Client: The target is a tetratricopeptide repeat protein from Gammaproteobacteria: VEIAHFYCVLALQAMGSDDLDRVMSLLKRADAADKQCARVSIMFGRIYMAQNDYAKAAESLQRVLSQDKELVSETLPMLQECYTHLPE

The starting minibinder is: GPEILVEITTENGITVRVYDDGNPIVEGVIKSRDELKDILVEIAKTFTAKYMPDGKLSNIKPSRALVEALMRLQDEVAPLLAQ

Modelled complex:
Amino acid sequence: VEIAHFYCVLALQAMGSDDLDRVMSLLKRADAADKQCARVSIMFGRIYMAQNDYAKAAESLQRVLSQDKELVSETLPMLQECYTHLPE
Amino acid sequence: GPEILVEITTENGITVRVYDDGNPIVEGVIKSRDELKDILVEIAKTFTAKYMPDGKLSNIKPSRALVEALMRLQDEVAPLLAQ
């Protein structure tokens, strides 16, 4: 069903071992497998937020709004949080 | 005063204007939460086409206003609608 889902599961496992390079590599593979997968965009957003890269986090999370209408309500607060950390 | 960032009109004749101060104005009646969700997505897609043609966020000020407007629509309108 979802090669992208498979890579997302592997990326979650890699996060437990704090291997960020592997996490990012797996997410890039997931993105290549499904450019419209909102879960991939959310995972990029969470990782960029953990790195305090709120600009890239916001770019990733903004894509979710166009990818899956059912995820909009949970994504909006994350975007708002990113913007509290960015200059006006 | 504030300027329009995004304006959409749905097939049912509902017009939503999102302003650069984060204020959304709705003309018409949104009748269901599913219709609200469709409107939020249409606004987001229209914004992306206009302000993120290369997929990058070159200026966060419009995106900040968009997010505020979408949250206001969801928070203020959804409770008035049937599940």

Consultant: All the structures and outcomes we discuss are computed predictions, not measurements.

Client: Binder loop residue Leu57 touches target Glu59 and Tyr83, with a backbone hydrogen bond to Glu59. Is Leu57 to Ile worth pursuing?

Consultant: Yes, it is predicted to bind better and becomes the best design so far. Ile57 keeps those contacts and adds target Ala58, so its branching probably fits better, although binder Ser63 loses its hydrogen bonds to target Gln62 and Tyr83.

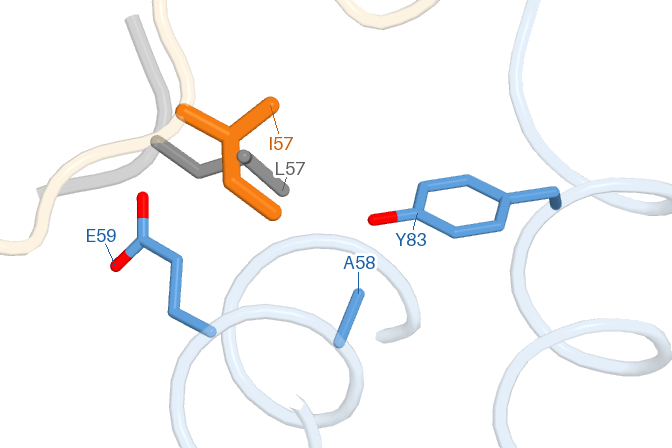
Leu57 to Ile beside target Ala58, Glu59 and Tyr83, with the old side chain gray, the new orange and the target blue. These views use one predicted model apiece and draw its polar contacts as dashes; some don't hold up in repeat predictions, and the text doesn't count them.

Client: Asp38, in the binder's first helix, forms a salt bridge with target Lys69. Does Asp38 to Phe preserve, improve or reduce binding?

Consultant: Predicted binding is greatly reduced, and no reliable complex emerges. A likely reason is that a bulky, uncharged ring cannot replace the lysine's acidic partner.

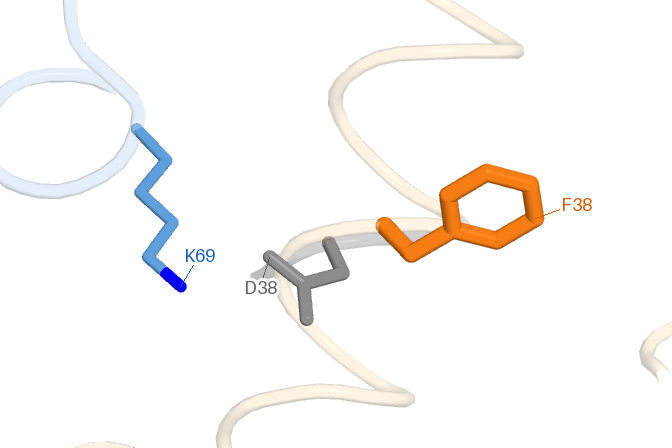
Asp38 to Phe near target Lys69, overlaid on the earlier pose.

Client: Binder Ala44 rests on target Leu65, and binder Leu70 on target Leu76. Do Ala44 to Ser and Leu70 to Thr leave affinity intact?

Consultant: No, predicted affinity drops sharply. Both contacts persist, and hydrogen bonds appear from binder Ser44 and Gln74 to target Ser66 and Ser73, respectively. Polar groups may suit the leucine surfaces poorly, but neither substitution is tested alone.

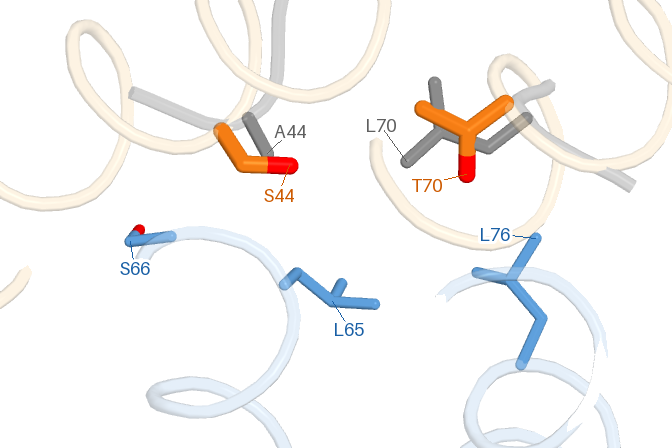
Ala44 to Ser and Leu70 to Thr, with target Leu65, Ser66 and Leu76.

Client: In the binder's second helix, Ser63 touches target Tyr83 and Leu70 touches target Leu76. With Ser63 to Pro and Leu70 to Pro, would binding remain the same?

Consultant: No, it is expected to fall steeply, with no dependable docking. Proline lacks the backbone hydrogen that helices rely on, so either substitution could distort this one.

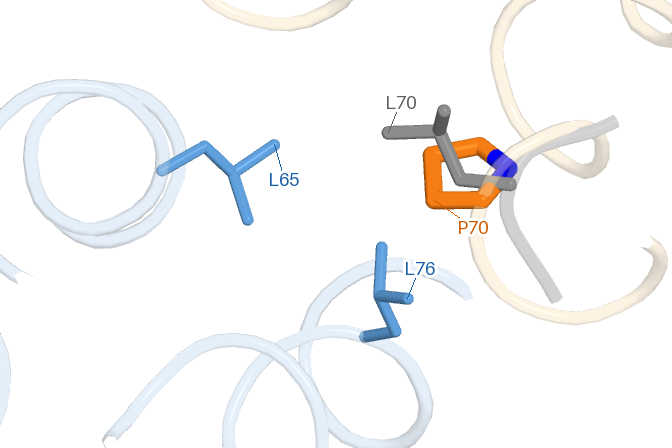
Leu70 to Pro near target Leu65 and Leu76, overlaid on the earlier pose.

Client: Binder Thr48 grazes target Ser66, while binder Ile60 lies against target Tyr83 and Leu86. Is Thr48 to Gln with Ile60 to Val worth pursuing?

Consultant: Yes, predicted binding improves, and both carry forward. Gln48 hydrogen-bonds to target Ser66 and to Gln62, including its backbone, while Val60 keeps the old contacts. Glutamine's longer polar reach plausibly helps, though the substitutions are not separated.

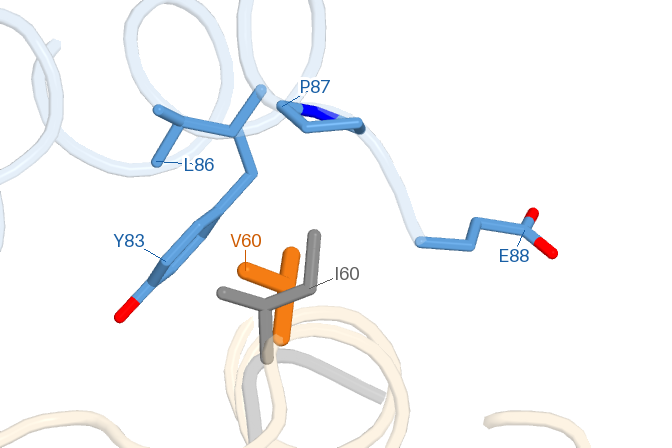
Ile60 to Val beside target Tyr83, Leu86, Pro87 and Glu88.

Client: Binder Arg64 lies on target Tyr83, hydrogen-bonds to the backbone of Tyr83 and Leu86, and pairs with Glu88. Is binding preserved, improved or reduced following Arg64 to Gln?

Consultant: It is greatly reduced in the prediction, which cannot place the binder reliably. Glutamine lacks arginine's reach and charge, but that alone may not explain the loss.

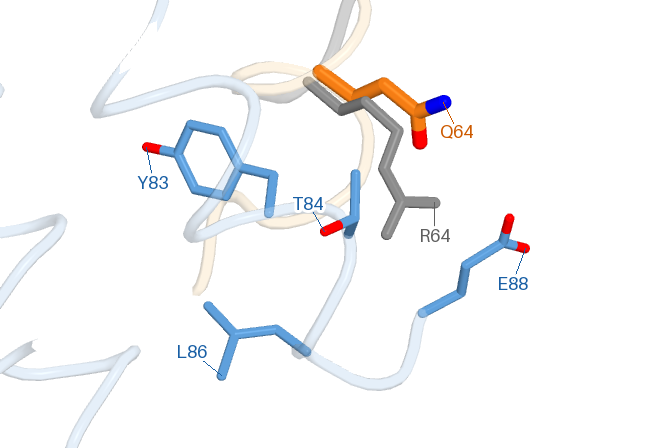
Arg64 to Gln near target Tyr83, Leu86 and Glu88, overlaid on the earlier pose.

Client: Binder Val60 and Ser63 both touch target Tyr83, and Val60 also meets Leu86. Do Val60 to Met and Ser63 to Leu leave affinity intact?

Consultant: No, computed affinity drops heavily, and the binding position becomes uncertain. Both side chains grow, so either might crowd the tyrosine.

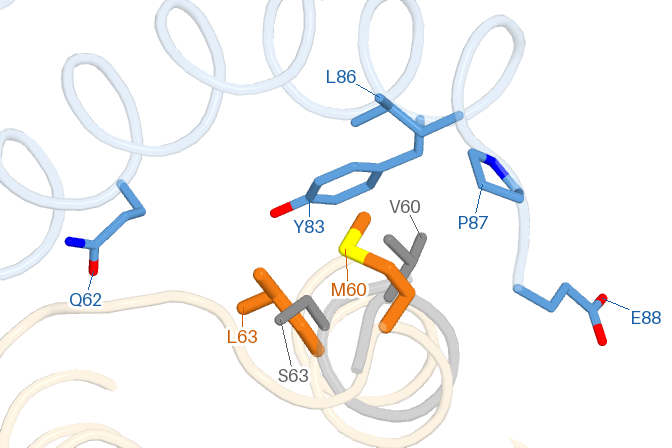
Val60 to Met and Ser63 to Leu, with target Gln62, Tyr83 and Leu86.

Client: Binder Asp34 pairs with target Lys69 but sits near the like-charged Glu70, and binder Leu66 brushes target Gln62. With Asp34 to Ile and Leu66 to Pro, would binding stay the same?

Consultant: No, a large decrease is predicted, without a credible complex. Losing the salt bridge, kinking the second helix, or both could be responsible.

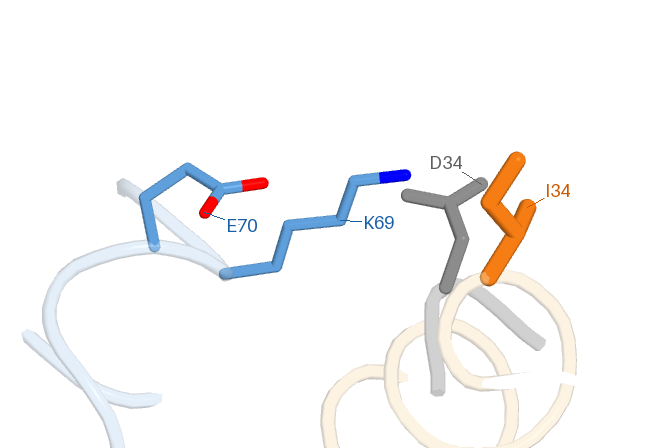
Asp34 to Ile near target Lys69 and Glu70, overlaid on the earlier pose.

Client: Is Leu66 to Ala worth pursuing, at that same binder position skimming target Gln62?

Consultant: No, it is predicted to bind far worse, with no trustworthy arrangement. So faint a contact does not explain this; the leucine's bulk may support the binder's own fold.

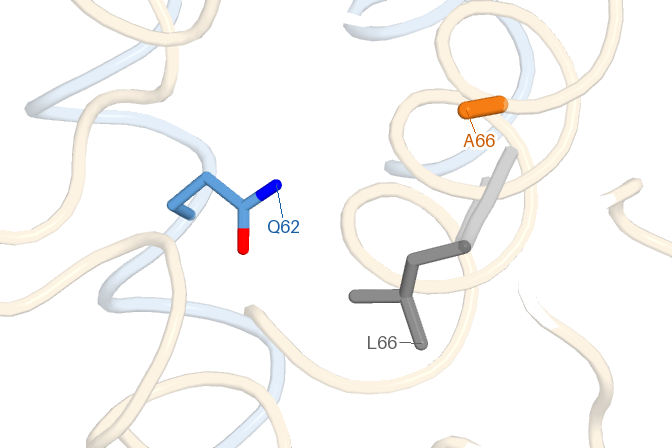
Leu66 to Ala near target Gln62, overlaid on the earlier pose.

Client: Binder Asp38 pairs with target Lys69, and binder Lys45 leans on target Ser66. Do Asp38 to Gln and Lys45 to Pro preserve, improve or reduce binding?

Consultant: Modelled binding is greatly reduced. Neither new residue holds a lasting contact, and binder Asp34 also loses its bridge to target Lys69. Both the missing charge and a proline within the helix are plausible causes.

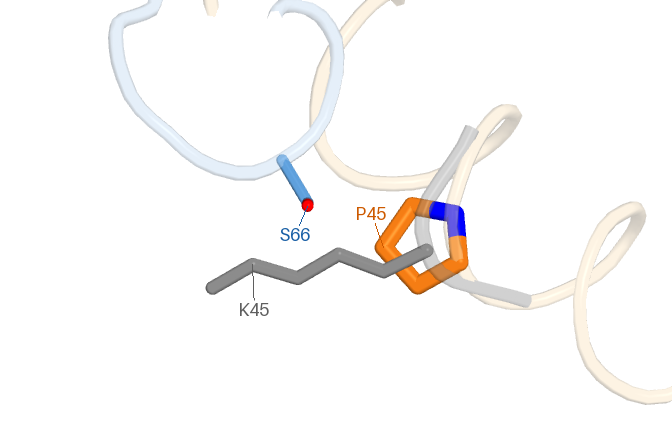
Lys45 to Pro beside target Ser66.

Client: Binder Arg64 engages target Tyr83, Leu86 and Glu88. Does Arg64 to Lys leave affinity intact?

Consultant: Yes, predicted affinity is about the same, and arginine stays. Lys64 keeps the packing on target Tyr83 and the bridge to Glu88 without the backbone hydrogen bonds, suggesting those are dispensable.

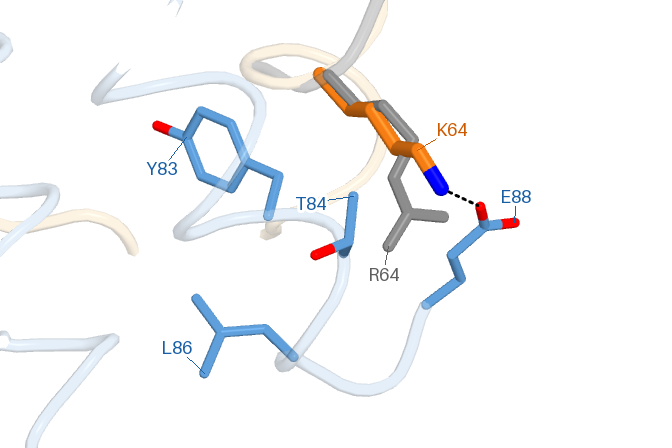
Arg64 to Lys beside target Tyr83, Leu86 and Glu88.

Client: Binder Val41 touches target Lys69, and binder Val60 touches target Tyr83 and Leu86. With Val41 to Met and Val60 to Ile, would binding remain the same?

Consultant: Yes, roughly, in the prediction, so neither is kept. Met41 additionally reaches target Ser66, and Ile60 matches valine's contacts. Restoring isoleucine without apparent cost hints that Gln48 drove the earlier gain.

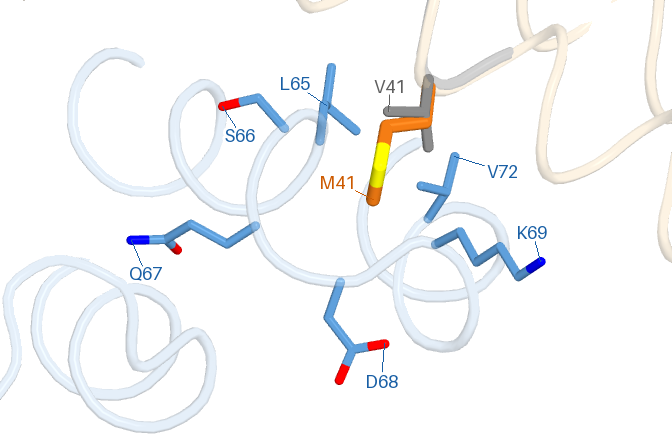
Val41 to Met among target Leu65, Ser66, Lys69 and Val72.

Client: Binder Ser63 touches target Tyr83, while binder Asp75 has no consistent target contact. Is Ser63 to Gly with Asp75 to Asn worth pursuing?

Consultant: Yes, it is predicted to bind better and becomes the best design so far. Gly63 only skims the tyrosine and Asn75 stays clear, but binder Met52 now meets target Glu59, and binder Lys61 meets target Glu88. Less bulk may allow closer seating, or less negative charge may suit these glutamates; neither effect is isolated.

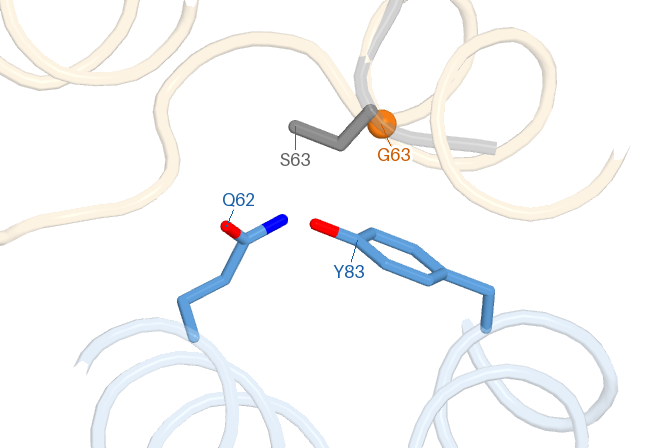
Ser63 to Gly beside target Gln62 and Tyr83.

Client: Binder Leu40 touches target Val72, and binder Gln48 hydrogen-bonds to target Gln62 and Ser66. Do Leu40 to Ile and Gln48 to Leu preserve, improve or reduce binding?

Consultant: Predicted binding is reduced. Ile40 retains its contact, but Leu48 merely rests on target Gln62, and binder Ile57 loses target Ala58. The missing hydrogen bonds are the likelier cause, though Ile40 may contribute.

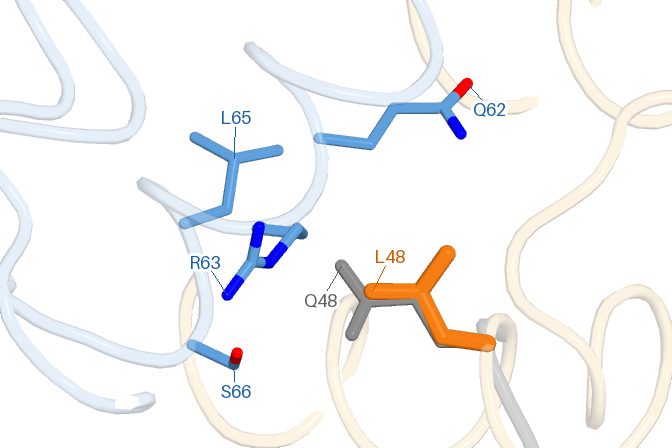
Gln48 to Leu beside target Gln62, Arg63, Leu65 and Ser66.

Client: Binder Leu66 grazes target Gln62, and binder Gln74 touches target Ser73. Do Leu66 to Phe and Gln74 to Tyr leave affinity intact?

Consultant: Yes, computed affinity barely changes, and neither is adopted. Phe66 brushes target Gln62 and Leu65, and Tyr74 stays on Ser73. Gains elsewhere, such as binder Phe47 meeting target Gln62, may offset losses, including a hydrogen bond from binder Gln48 to that residue. Phenylalanine also preserves the bulk that position 66 seems to need.

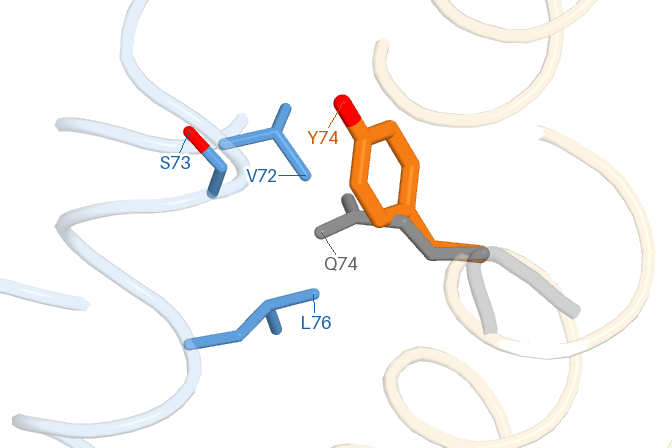
Gln74 to Tyr beside target Val72, Ser73 and Leu76.

Client: Binder Ala44 sits against target Leu65. If Ala44 to Val were the only difference, would binding remain the same?

Consultant: No, it is expected to decrease, even though Val44 touches target Ser66 as well as Leu65. The space is probably tight, and valine also favors helices less than alanine does.

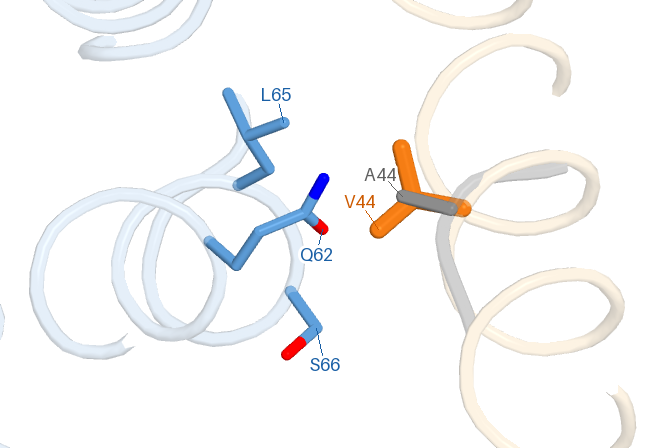
Ala44 to Val beside target Gln62, Leu65 and Ser66.

Client: Binder Asp34 pairs with target Lys69 near Glu70, and binder Ile57 contacts target Ala58, Glu59 and Tyr83. Is Asp34 to Tyr with Ile57 to Arg worth pursuing?

Consultant: No, it is predicted to bind far worse. Tyr34 trades the salt bridge for a hydrogen bond. Arg57 keeps target Glu59 and reaches Ala55, but abandons Ala58 and Tyr83. Lost charge pairing or lost hydrophobic packing could each matter, and binder Gln48 also loses a hydrogen bond to target Gln62.

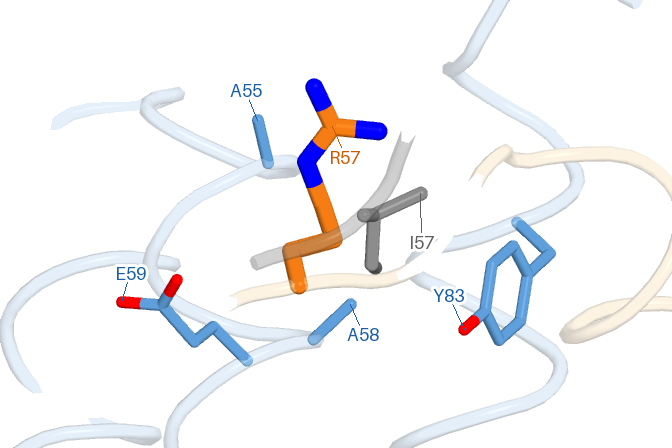
Ile57 to Arg beside target Ala55, Ala58, Glu59 and Tyr83.

Client: Binder Arg64 still engages target Tyr83, Leu86 and Glu88. Is binding preserved, improved or reduced following Arg64 to Asn?

Consultant: It is roughly preserved in the prediction, and arginine stays. Asn64 keeps only the packing on target Tyr83, so positive charge appears optional here. The contacts do not explain why glutamine fares so differently, though that variant lacks Gly63 and Asn75.

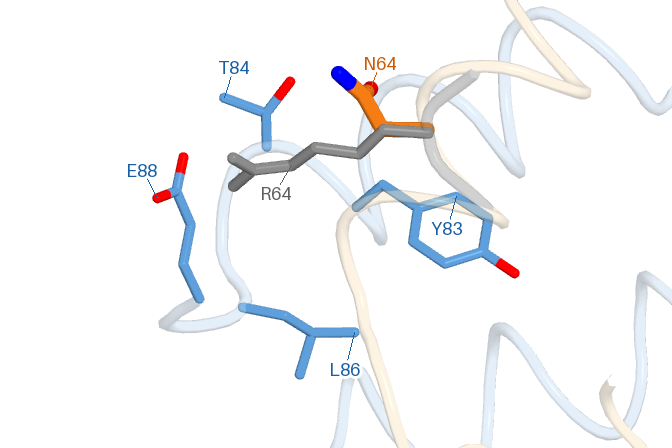
Arg64 to Asn beside target Tyr83, Leu86 and Glu88.

Client: Which design is best overall?

Consultant: The one combining Thr48 to Gln, Leu57 to Ile, Ile60 to Val, Ser63 to Gly and Asp75 to Asn. It is predicted to bind far better than the start, with a confidently modelled interface: GPEILVEITTENGITVRVYDDGNPIVEGVIKSRDELKDILVEIAKTFQAKYMPDGKISNVKPGRALVEALMRLQNEVAPLLAQ

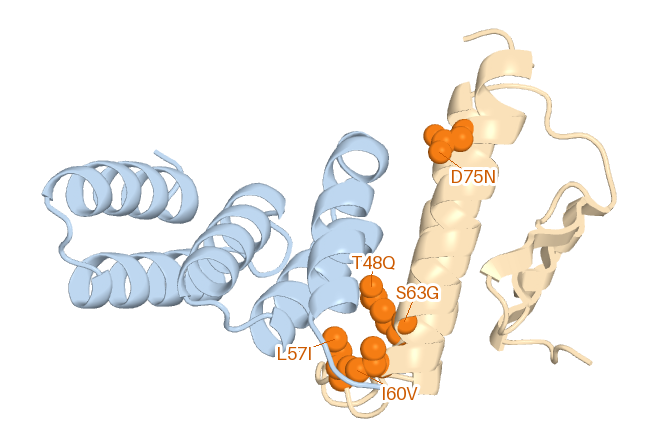
The final complex, with the target pale blue, the binder pale orange and substituted side chains as orange spheres.

Client: What does this target want from a binder?

Consultant: Along the binder's first helix, the predictions favor acidic residues at 34 and 38 facing target Lys69, a small alanine at 44 against target Leu65, and glutamine at 48 bonding to target Gln62 and Ser66. Around target Tyr83, they favor binder isoleucine at 57, valine or isoleucine at 60, and very little bulk at 63, while 64 accepts arginine, lysine or asparagine.

Hydrophobic binder residues Val67, Leu70 and Met71 cover target Leu76, Leu79, Gln80 and Tyr83, although Val67 and Met71 are never varied. Binder position 66 seems to need a large hydrophobic side chain.

The predictions argue against helix prolines, removing the acids facing target Lys69, and crowding binder positions 44 and 63. Many of these lessons rest on paired substitutions; the clearest single warnings are phenylalanine at 38, valine at 44, glutamine at 64 and alanine at 66.